# Shaping an antibody Fv against a DNA repair methyltransferase

We begin with an antibody Fv, made of a VH and a VL chain, sitting against the methylated-DNA--[protein]-cysteine S-methyltransferase from the Patescibacteria group. The target sequence may be just one domain of that protein.

The target: MTSFQKRVYEVVKKIPRGKVLTYKEIAQKIGSPNSARAVGSALNKNYNSKIPCHRVIRSDGKIGKYNRGSKKKINLLKKEGAF

The starting design: VH: EVQLVESGGGLIQPGGSLRLSCAASGLTFSEEPMSWVRQAPGKGLEWVSVIGTGGNTFYADSVKGRFTISRDNSKNTLYLQMNSLRAEDTAVYYCARLPPEFDSWGQGTLVTVSS VL: DIQMTQSPSSLSASVGDRVTITCQASQDIDDLLNWYQQKPGKAPKLLIYDADKLHTGVPSRFSGSGSGTDFTFTISSLQPEDIATYYCQQDLQISRTFGQGTRLEIK

Predicted structure:
């Protein structure tokens, strides 16, 4: 696991239930503001259930990719009350 | 039983501002995402905005930058601040709690934007 | 945004008829589609969620089917109180778009 991935996961694991951040916001918080696409790649590689990767969405409000499928992502977010 | 009651609608000139309120009861308001849906006279339904339980807000492209959704959980109240109003914003505005688990709508409040 | 197209835009049918309304999504939405009924002067009411699941208290003459992009809503035996406009709505994206509506009248 790269140092980039570790920084991404440390920010993401702090996102509480019912809240989301954008890939761009994650990129900014890790000090790499132009890395939103790489943030998405790092999140798609995560299989640790303690890291809530489903809570990261696109800055245009679209859901984005999820390694368990878009339907599961939207359903998790709805159950958590994100929207 | 859930009740949603909208208020604040009225007649306003283009470019004006208006704030809608939705008083909610019969639910744990802080645990519910809340939406605004509008319907122009004689037309179909258009989703406008949603606010999540964590405070994230989302908007239809047609209202981004002009409308602001907010909530006050201590008052069980949802708000829609509408700025830079246009004739095409004329509609009945519904406060709603949308599926999958719940379907609750207010009676609507009419906003008319006309010079 | 995902566009939802309903067919027909309006129809007229007799009490007891089987009524079918279709909805097409501009992209695959799996089964994340809802159907609403709106009677004149009233707020919409959910009938069907997730394409084929009947909402609590909704009569069994209402049903839905479909997945992907093509969806069907059916009233098995039309009743006088079913005069309304019916809307489909995709629930895959946060921007929950509605179809343009289908106005149903009794002959």
């Amino acid at each position: 696991m790269t140092s980039f991935q570790k920084r991404v996961y440390e920010v993401v694991k702090k996102i509480p239930r019912g809240k989301v951040l954008t890939y761009k916001e994650i990129a900014q918080k890790i000090g790499s503001p132009n890395s939103a696409r790489a943030v998405g790649s790092a999140l798609n590689k995560n299989y640790n259930s303690k890291i809530p990767c489903h809570r990261v969405i696109r800055s245009d409000g679209k859901i984005g990719k999820y390694n368990r499928g878009s339907k599961k992502k939207i359903n998790l977010l709805k159950k958590e009350g994100a929207f | 039983e859930v009740q949603l009651v909208e208020s604040g609608g009225g007649l306003i000139q283009p470019g004006g501002s208006l704030r809608l309120s939705c008083a909610a009861s019969g639910l744990t308001f802080s645990e519910e995402p809340m939406s605004w849906v509008r319907q122009a006279p004689g037309k179909g339904l258009e989703w406008v905005s949603v606010i999540g339980t964590g405070g994230n807000t989302f908007y239809a492209d047609s209202v981004k930058g002009r409308f602001t959704i907010s909530r006050d959980n201590s008052k069980n109240t949802l708000y829609l601040q509408m700025n830079s109003l246009r004739a095409e914003d004329t509609a009945v505005y519904y406060c709603a709690r949308l599926p999958p688990e719940f379907d609750s709508w207010g009676q609507g409040t009419l906003v008319t934007v006309s010079s | 945004d995902i566009q939802m197209t309903q067919s027909p835009s309006s129809l007229s049918a007799s009490v007891g008829d089987r009524v079918t309304i279709t909805c097409q999504a501009s992209q695959d939405i799996d089964d994340l589609l809802n159907w609403y009924q709106q009677k004149p002067g009233k707020a919409p009411k959910l009938l069907i969620y997730d394409a084929d699941k009947l909402h609590t208290g909704v009569p069994s003459r209402f049903s839905g089917s479909g997945s992907g992009t093509d969806f069907t809503f059916t009233i098995s035996s039309l009743q006088p109180e079913d005069i309304a406009t019916y809307y489909c709505q995709q629930d895959l994206q946060i921007s929950r778009t509605f179809g343009q509506g289908t106005r149903l009248e009794i002959k």

Every structure and every shift in binding here comes from computation, and none has been checked by experiment. Numbering runs sequentially along each chain, with no antibody scheme, and binder residues always carry VH or VL.

The VH side faces the target's loops. In CDR-H2, VH Thr53, Gly54 and Asn56 hydrogen-bond to the target backbone at Gly81, Gly18 and Val20, respectively. The target's last residue, Phe83, lies among VH Pro33, Val50 and Phe58 and VL Ile94 and Arg96. The VL side also meets a helix, where VL Asp30 and Asp31 form salt bridges with target Lys71, and VL Asp91 with target Lys78.

## 1. VH 56 and VL 96

Our first candidate has serine in place of VH Asn56 and tyrosine in place of VL Arg96, a pair predicted to diminish binding sharply.

The serine, in CDR-H2, keeps the hydrogen bond to target Val20's backbone but no longer rests against that residue. In CDR-L3, the arginine lay against target Phe83 and bonded to its backbone, whereas tyrosine only grazes Phe83 and Lys78. Either loss could matter, and we keep the starting design.

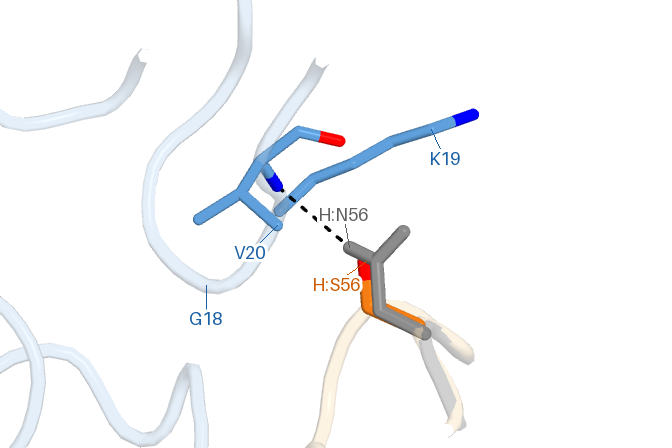
Serine in place of VH Asn56 beside target Gly18, Lys19 and Val20, with the old side chain gray, the new one orange and the target's residues blue. Dashes in these pictures mark polar contacts in a single prediction; the text counts only contacts that most of the models share.

## 2. VH 52 and VL 96

With valine in place of VH Gly52 and glycine in place of VL Arg96, the modelled interaction gets much weaker.

The model cannot settle on a placement, so we reason from the old contacts. VH Gly52 skims target Gly81, Ala82 and Phe83, where a branched side chain may not fit. Glycine at VL 96 also removes the side chain that reached target Phe83.

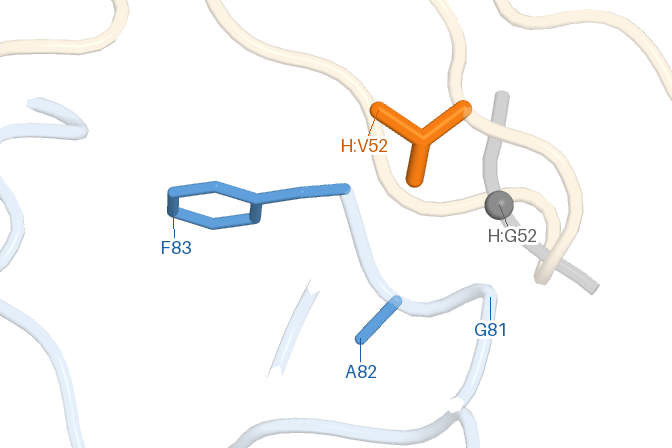
Valine in place of VH Gly52, with target Gly81, Ala82 and Phe83.

## 3. VH 52, VH 53 and VL 92

Now we try isoleucine in place of VH Gly52, tryptophan in place of VH Thr53 and valine in place of VL Leu92. By the model, this candidate is far less likely to bind.

Again no reliable arrangement emerges. VH Thr53 held target Gly81 through both its backbone and its hydroxyl, and neighbouring bulky residues may crowd that close approach. VL Leu92, in CDR-L3, only brushed target Ile63 and Ile74.

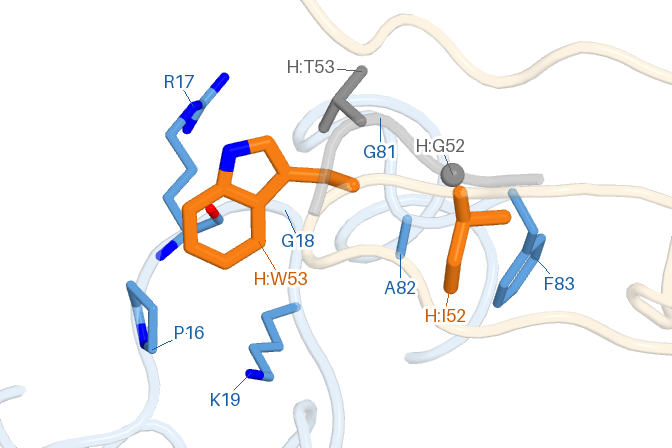
Tryptophan in place of VH Thr53 and isoleucine in place of VH Gly52, laid onto the earlier design's pose near target Gly18 and Gly81 to Phe83.

## 4. VH 52, VL 30 and VL 91

Asparagine in place of VH Gly52, leucine in place of VL Asp30 and lysine in place of VL Asp91 are together predicted to be harmful.

The asparagine finds room, bonding to the backbone of target Gly18 and Ala82. But VL loses the salt bridge from position 30 to target Lys71 and the one from position 91 to target Lys78, where the new lysine brings a like charge. Target Phe83 also slips from VH Val50 and Phe58 and loses its bond to VL Arg96. These losses seem to outweigh the gains, so the starting design stays.

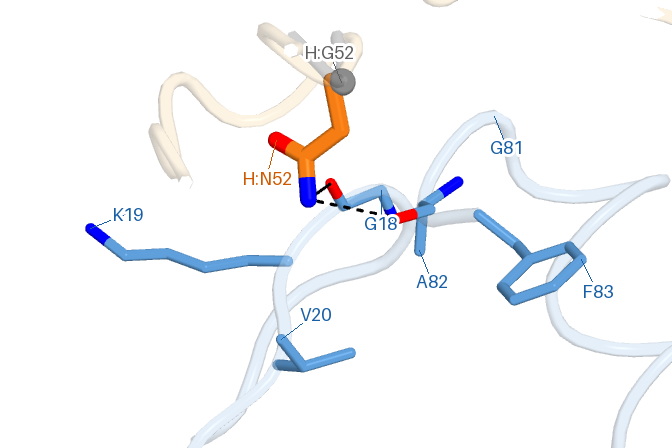
Asparagine in place of VH Gly52, with target Gly18 to Val20 and Gly81 to Phe83.

## 5. VH 58 and VL 30

Next come leucine in place of VH Phe58 and serine in place of VL Asp30, and the modelled interaction gets stronger.

Locally, both give up contacts. The CDR-H2 phenylalanine touched target Ile57, Gly61 and Phe83, and leucine keeps only Gly61. The CDR-L1 serine gives up the salt bridge to target Lys71. Elsewhere, though, VH Asn56 reaches target Phe83, VL Leu92 meets target Ser70, and VL Gln93 bonds to the backbone of target Ile63. Perhaps the smaller side chains let the Fv settle more closely. We carry both mutations forward in the best design so far.

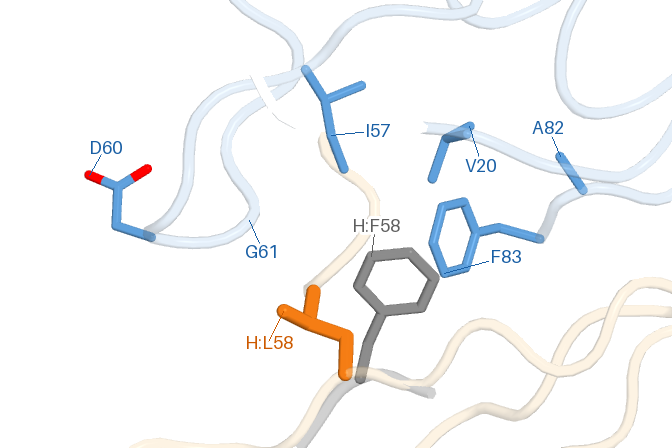
Leucine in place of VH Phe58, with target Ile57, Gly61 and Phe83.

## 6. VH 52 and VL 91

Putting lysine in place of VH Gly52 and glycine in place of VL Asp91 is predicted to be very harmful.

The complex has no dependable structure. A long lysine may struggle to fit beside target Gly81 and Ala82, and glycine cannot make the salt bridge to target Lys78. We drop both.

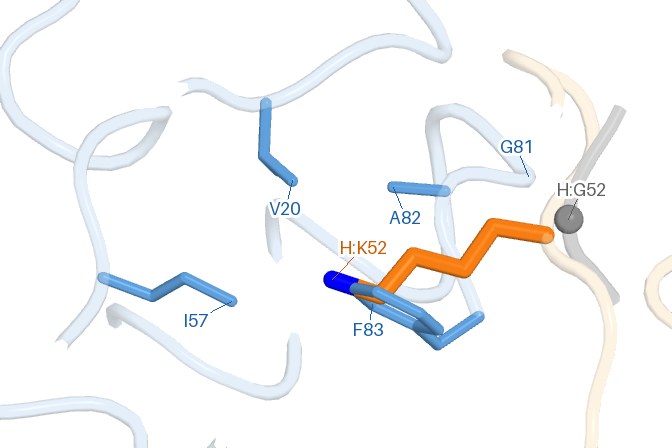
Lysine in place of VH Gly52, laid onto the earlier design's pose near target Val20 and Gly81 to Phe83.

## 7. VH 56 and VL 32

This candidate has aspartate in place of VH Asn56 and glutamine in place of VL Leu32, and the model makes it much less likely to bind.

The contacts do not readily explain that. Aspartate keeps the asparagine's contacts with target Val20 and Phe83 and adds a salt bridge to target Lys19. In CDR-L1, glutamine trades leucine's contact with target Lys71 for a hydrogen bond to target Lys78. Possibly, stripping water from these polar groups costs more than their bonds repay.

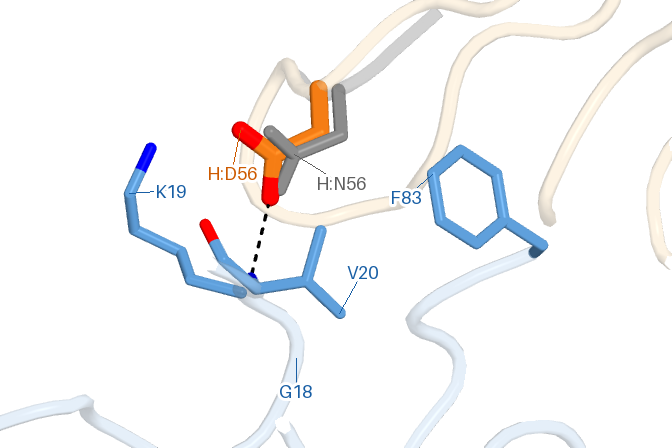
Aspartate in place of VH Asn56, with target Gly18, Lys19, Val20 and Phe83.

## 8. VL 29 and VL 93

Valine in place of VL Ile29, together with serine in place of VL Gln93, is predicted to diminish binding.

Neither residue at VL 29 makes lasting contact with the target. The shorter serine loses glutamine's hydrogen bond to the backbone of target Ile63. That is the visible cost, although valine might also alter the shape of CDR-L1.

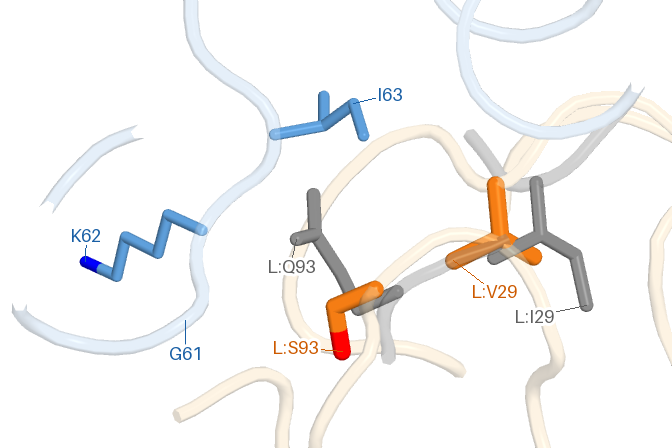
Serine in place of VL Gln93 and valine in place of VL Ile29, with target Gly61, Lys62 and Ile63.

## 9. VH 33, VH 53 and VH 58

Here we have valine in place of VH Pro33, lysine in place of VH Thr53 and phenylalanine in place of VH Leu58. The modelled interaction gets far weaker.

Valine, in CDR-H1, touches target Gly81 and Phe83 just as proline did. Lysine keeps the backbone-to-backbone bond with target Gly81, but loses threonine's side-chain bond and puts positive charge near target Arg17, a plausible penalty. The restored phenylalanine reaches target Ile57 and Phe83, while VH Asn56 parts from Phe83 and VL Leu92 from target Ser70. We take none of this forward.

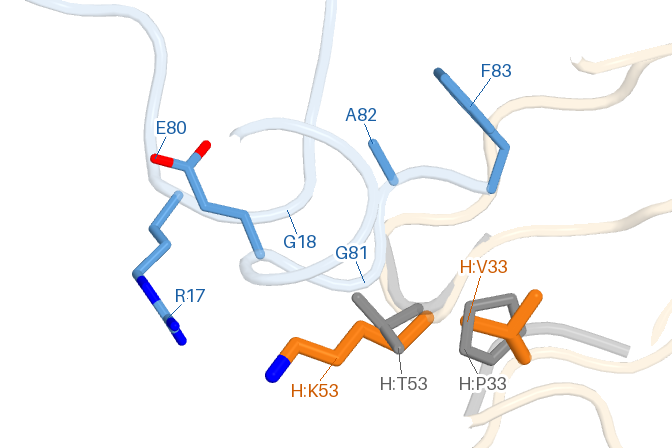
Lysine in place of VH Thr53 and valine in place of VH Pro33, with target Arg17, Gly81 and Phe83.

## 10. VH 33, VH 54 and VH 99

The combination of valine in place of VH Pro33, lysine in place of VH Gly54 and asparagine in place of VH Pro99 is predicted to boost binding.

Valine again preserves the contacts with target Gly81 and Phe83, and VH 99, in CDR-H3, has no steady contact before or after. Lysine exchanges glycine's backbone bond to target Gly18 for close contact with Gly18 and Lys19, presumably through its hydrocarbon stem. Meanwhile VH Asn56 gains bonds to the backbone of target Gly18 and Ala82 and leans on Lys19. That richer network may explain the gain, though no single mutation can claim it. All three join the best design so far.

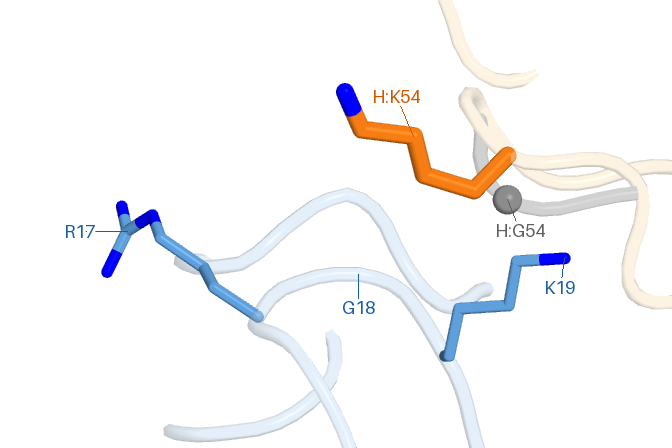
Lysine in place of VH Gly54, with target Arg17, Gly18 and Lys19.

## 11. VH 100 and VL 94

With threonine in place of VH Pro100 and valine in place of VL Ile94, the candidate is less likely to bind, by the model.

By now, neither residue at VH 100 holds the target. VL Ile94, in CDR-L3, spans a hydrophobic patch of target Ile57, Ile63 and Phe83, and the shorter valine reaches only Phe83. VH Leu58 gains contact with Phe83, but VL Arg96 loses its bond there. An underfilled patch is a reasonable explanation.

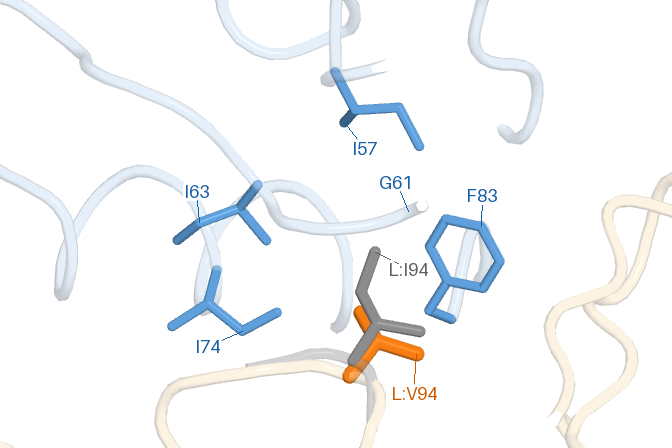
Valine in place of VL Ile94, with target Ile57, Ile63 and Phe83.

## 12. VH 100, VL 30 and VL 94

We try aspartate in place of VH Pro100, aspartate in place of VL Ser30 and phenylalanine in place of VL Ile94. The predicted harm is large.

VH Asp100 finds no steady partner, and VL Asp30 touches target Lys71 without recovering its salt bridge. The phenylalanine keeps target Ile63 and Phe83 and extends to Ile74, Leu77 and Lys78, but leaves Ile57. Broader contact evidently does not ensure a better prediction. The ring may fit awkwardly, or the added charges may go uncompensated.

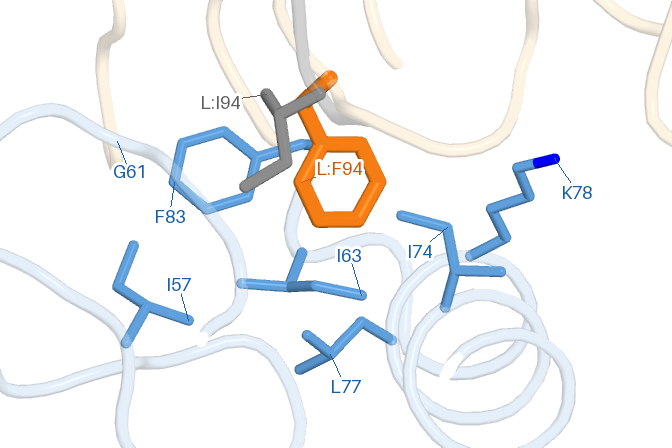
Phenylalanine in place of VL Ile94, with target Ile57, Ile63, Ile74, Leu77, Lys78 and Phe83.

## 13. VL 32 and VL 94

Proline in place of VL Leu32 and serine in place of VL Ile94 make the modelled interaction much weaker.

The Fv's position becomes uncertain. A small, polar serine would cover the target's hydrophobic patch poorly, and proline could bend CDR-L1 while removing the leucine that rested on target Lys71.

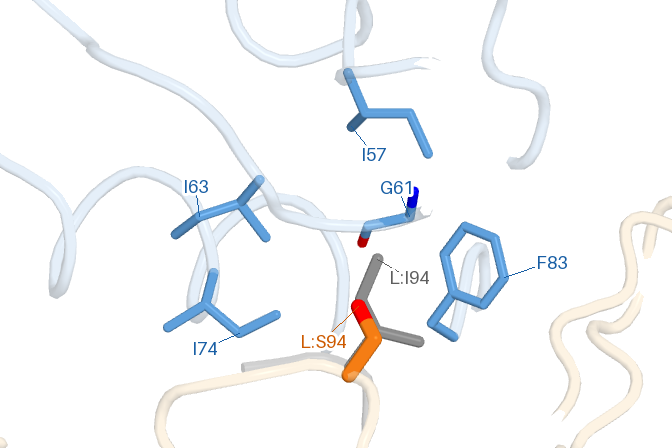
Serine in place of VL Ile94, laid onto the earlier design's pose near target Ile57, Ile63 and Phe83.

## 14. VH 56 and VL 96

A candidate with isoleucine in place of VH Asn56 and glycine in place of VL Arg96 is predicted to diminish binding greatly.

There is no trustworthy complex to inspect. Isoleucine's side chain cannot reproduce asparagine's bonds to the backbone of target Gly18, Val20 and Ala82. Glycine removes a positive charge near target Lys78, but also the bond to target Phe83.

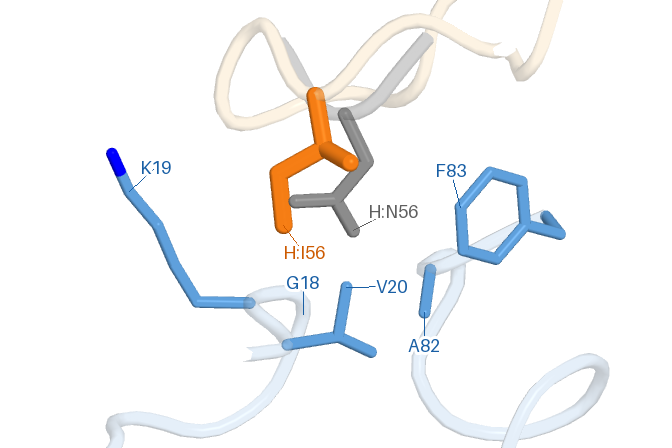
Isoleucine in place of VH Asn56, laid onto the earlier design's pose near target Gly18, Val20, Ala82 and Phe83.

## 15. VL 30 and VL 31

Leucine in place of VL Ser30 and arginine in place of VL Asp31 leave the candidate far less likely to bind, by the model.

Here too the placement is unresolved. The serine only brushed target Lys71, but the aspartate formed a salt bridge with it. Arginine probably turns that attraction into repulsion, and leucine may add unwelcome bulk.

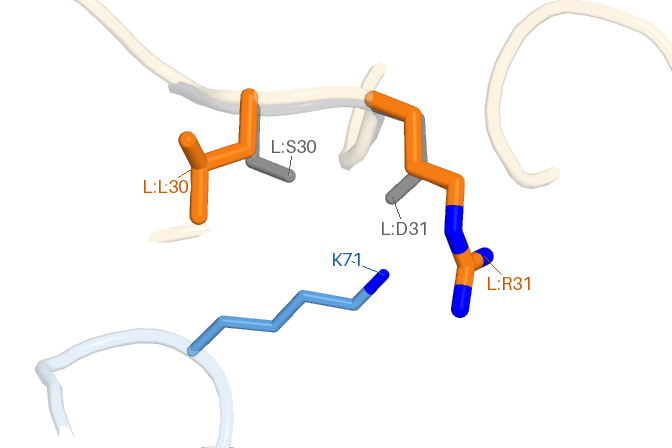
Leucine in place of VL Ser30 and arginine in place of VL Asp31, laid onto the earlier design's pose near target Lys71.

## The design we end with

The best design overall is candidate 10: VH: EVQLVESGGGLIQPGGSLRLSCAASGLTFSEEVMSWVRQAPGKGLEWVSVIGTKGNTLYADSVKGRFTISRDNSKNTLYLQMNSLRAEDTAVYYCARLNPEFDSWGQGTLVTVSS VL: DIQMTQSPSSLSASVGDRVTITCQASQDISDLLNWYQQKPGKAPKLLIYDADKLHTGVPSRFSGSGSGTDFTFTISSLQPEDIATYYCQQDLQISRTFGQGTRLEIK

It carries VH Val33, Lys54, Leu58 and Asn99 and VL Ser30. Its interface is modelled with confidence, and it is predicted to bind far more strongly than the starting design.

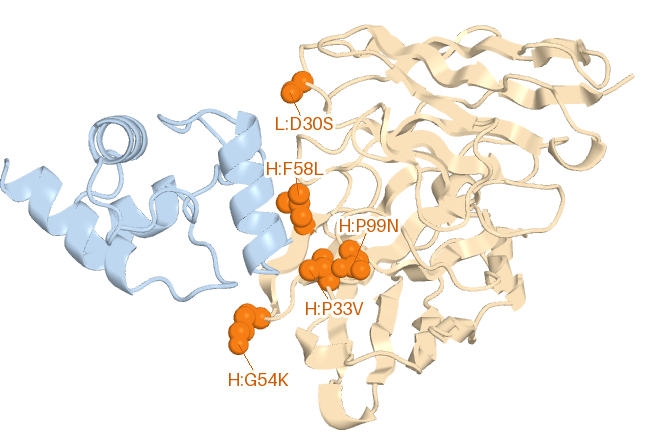
The whole final complex, with the target pale blue, the binder pale orange and the side chains that differ from the start as orange spheres.

So what does this target want? Mutations always came in groups, so the lessons for single positions are inferences.

The predictions favor compact polar side chains that bond to the target's exposed loop backbone: VH Thr53 at Gly81, and VH Asn56 at Gly18, Val20 and Ala82. VL Gln93 and Arg96 supply longer reaches to the backbone of target Ile63 and Phe83. They also favor medium-sized aliphatic residues around target Phe83, with VH Val33 and Val50 beside it and VL Ile94 spanning it, Ile57 and Ile63. On the helix, they favor VL Asp31 opposite target Lys71 and VL Asp91 opposite target Lys78, with VL Leu32 resting on Lys71.

There is room for lysine at VH 54, leucine at VH 58 and serine at VL 30. The predictions argue against bulk at VH Gly52, against shrinking or enlarging VL Ile94, and against positive charge at VH 53, VL 31 or VL 91. They also caution against trusting an added salt bridge or a broader contact for its own sake.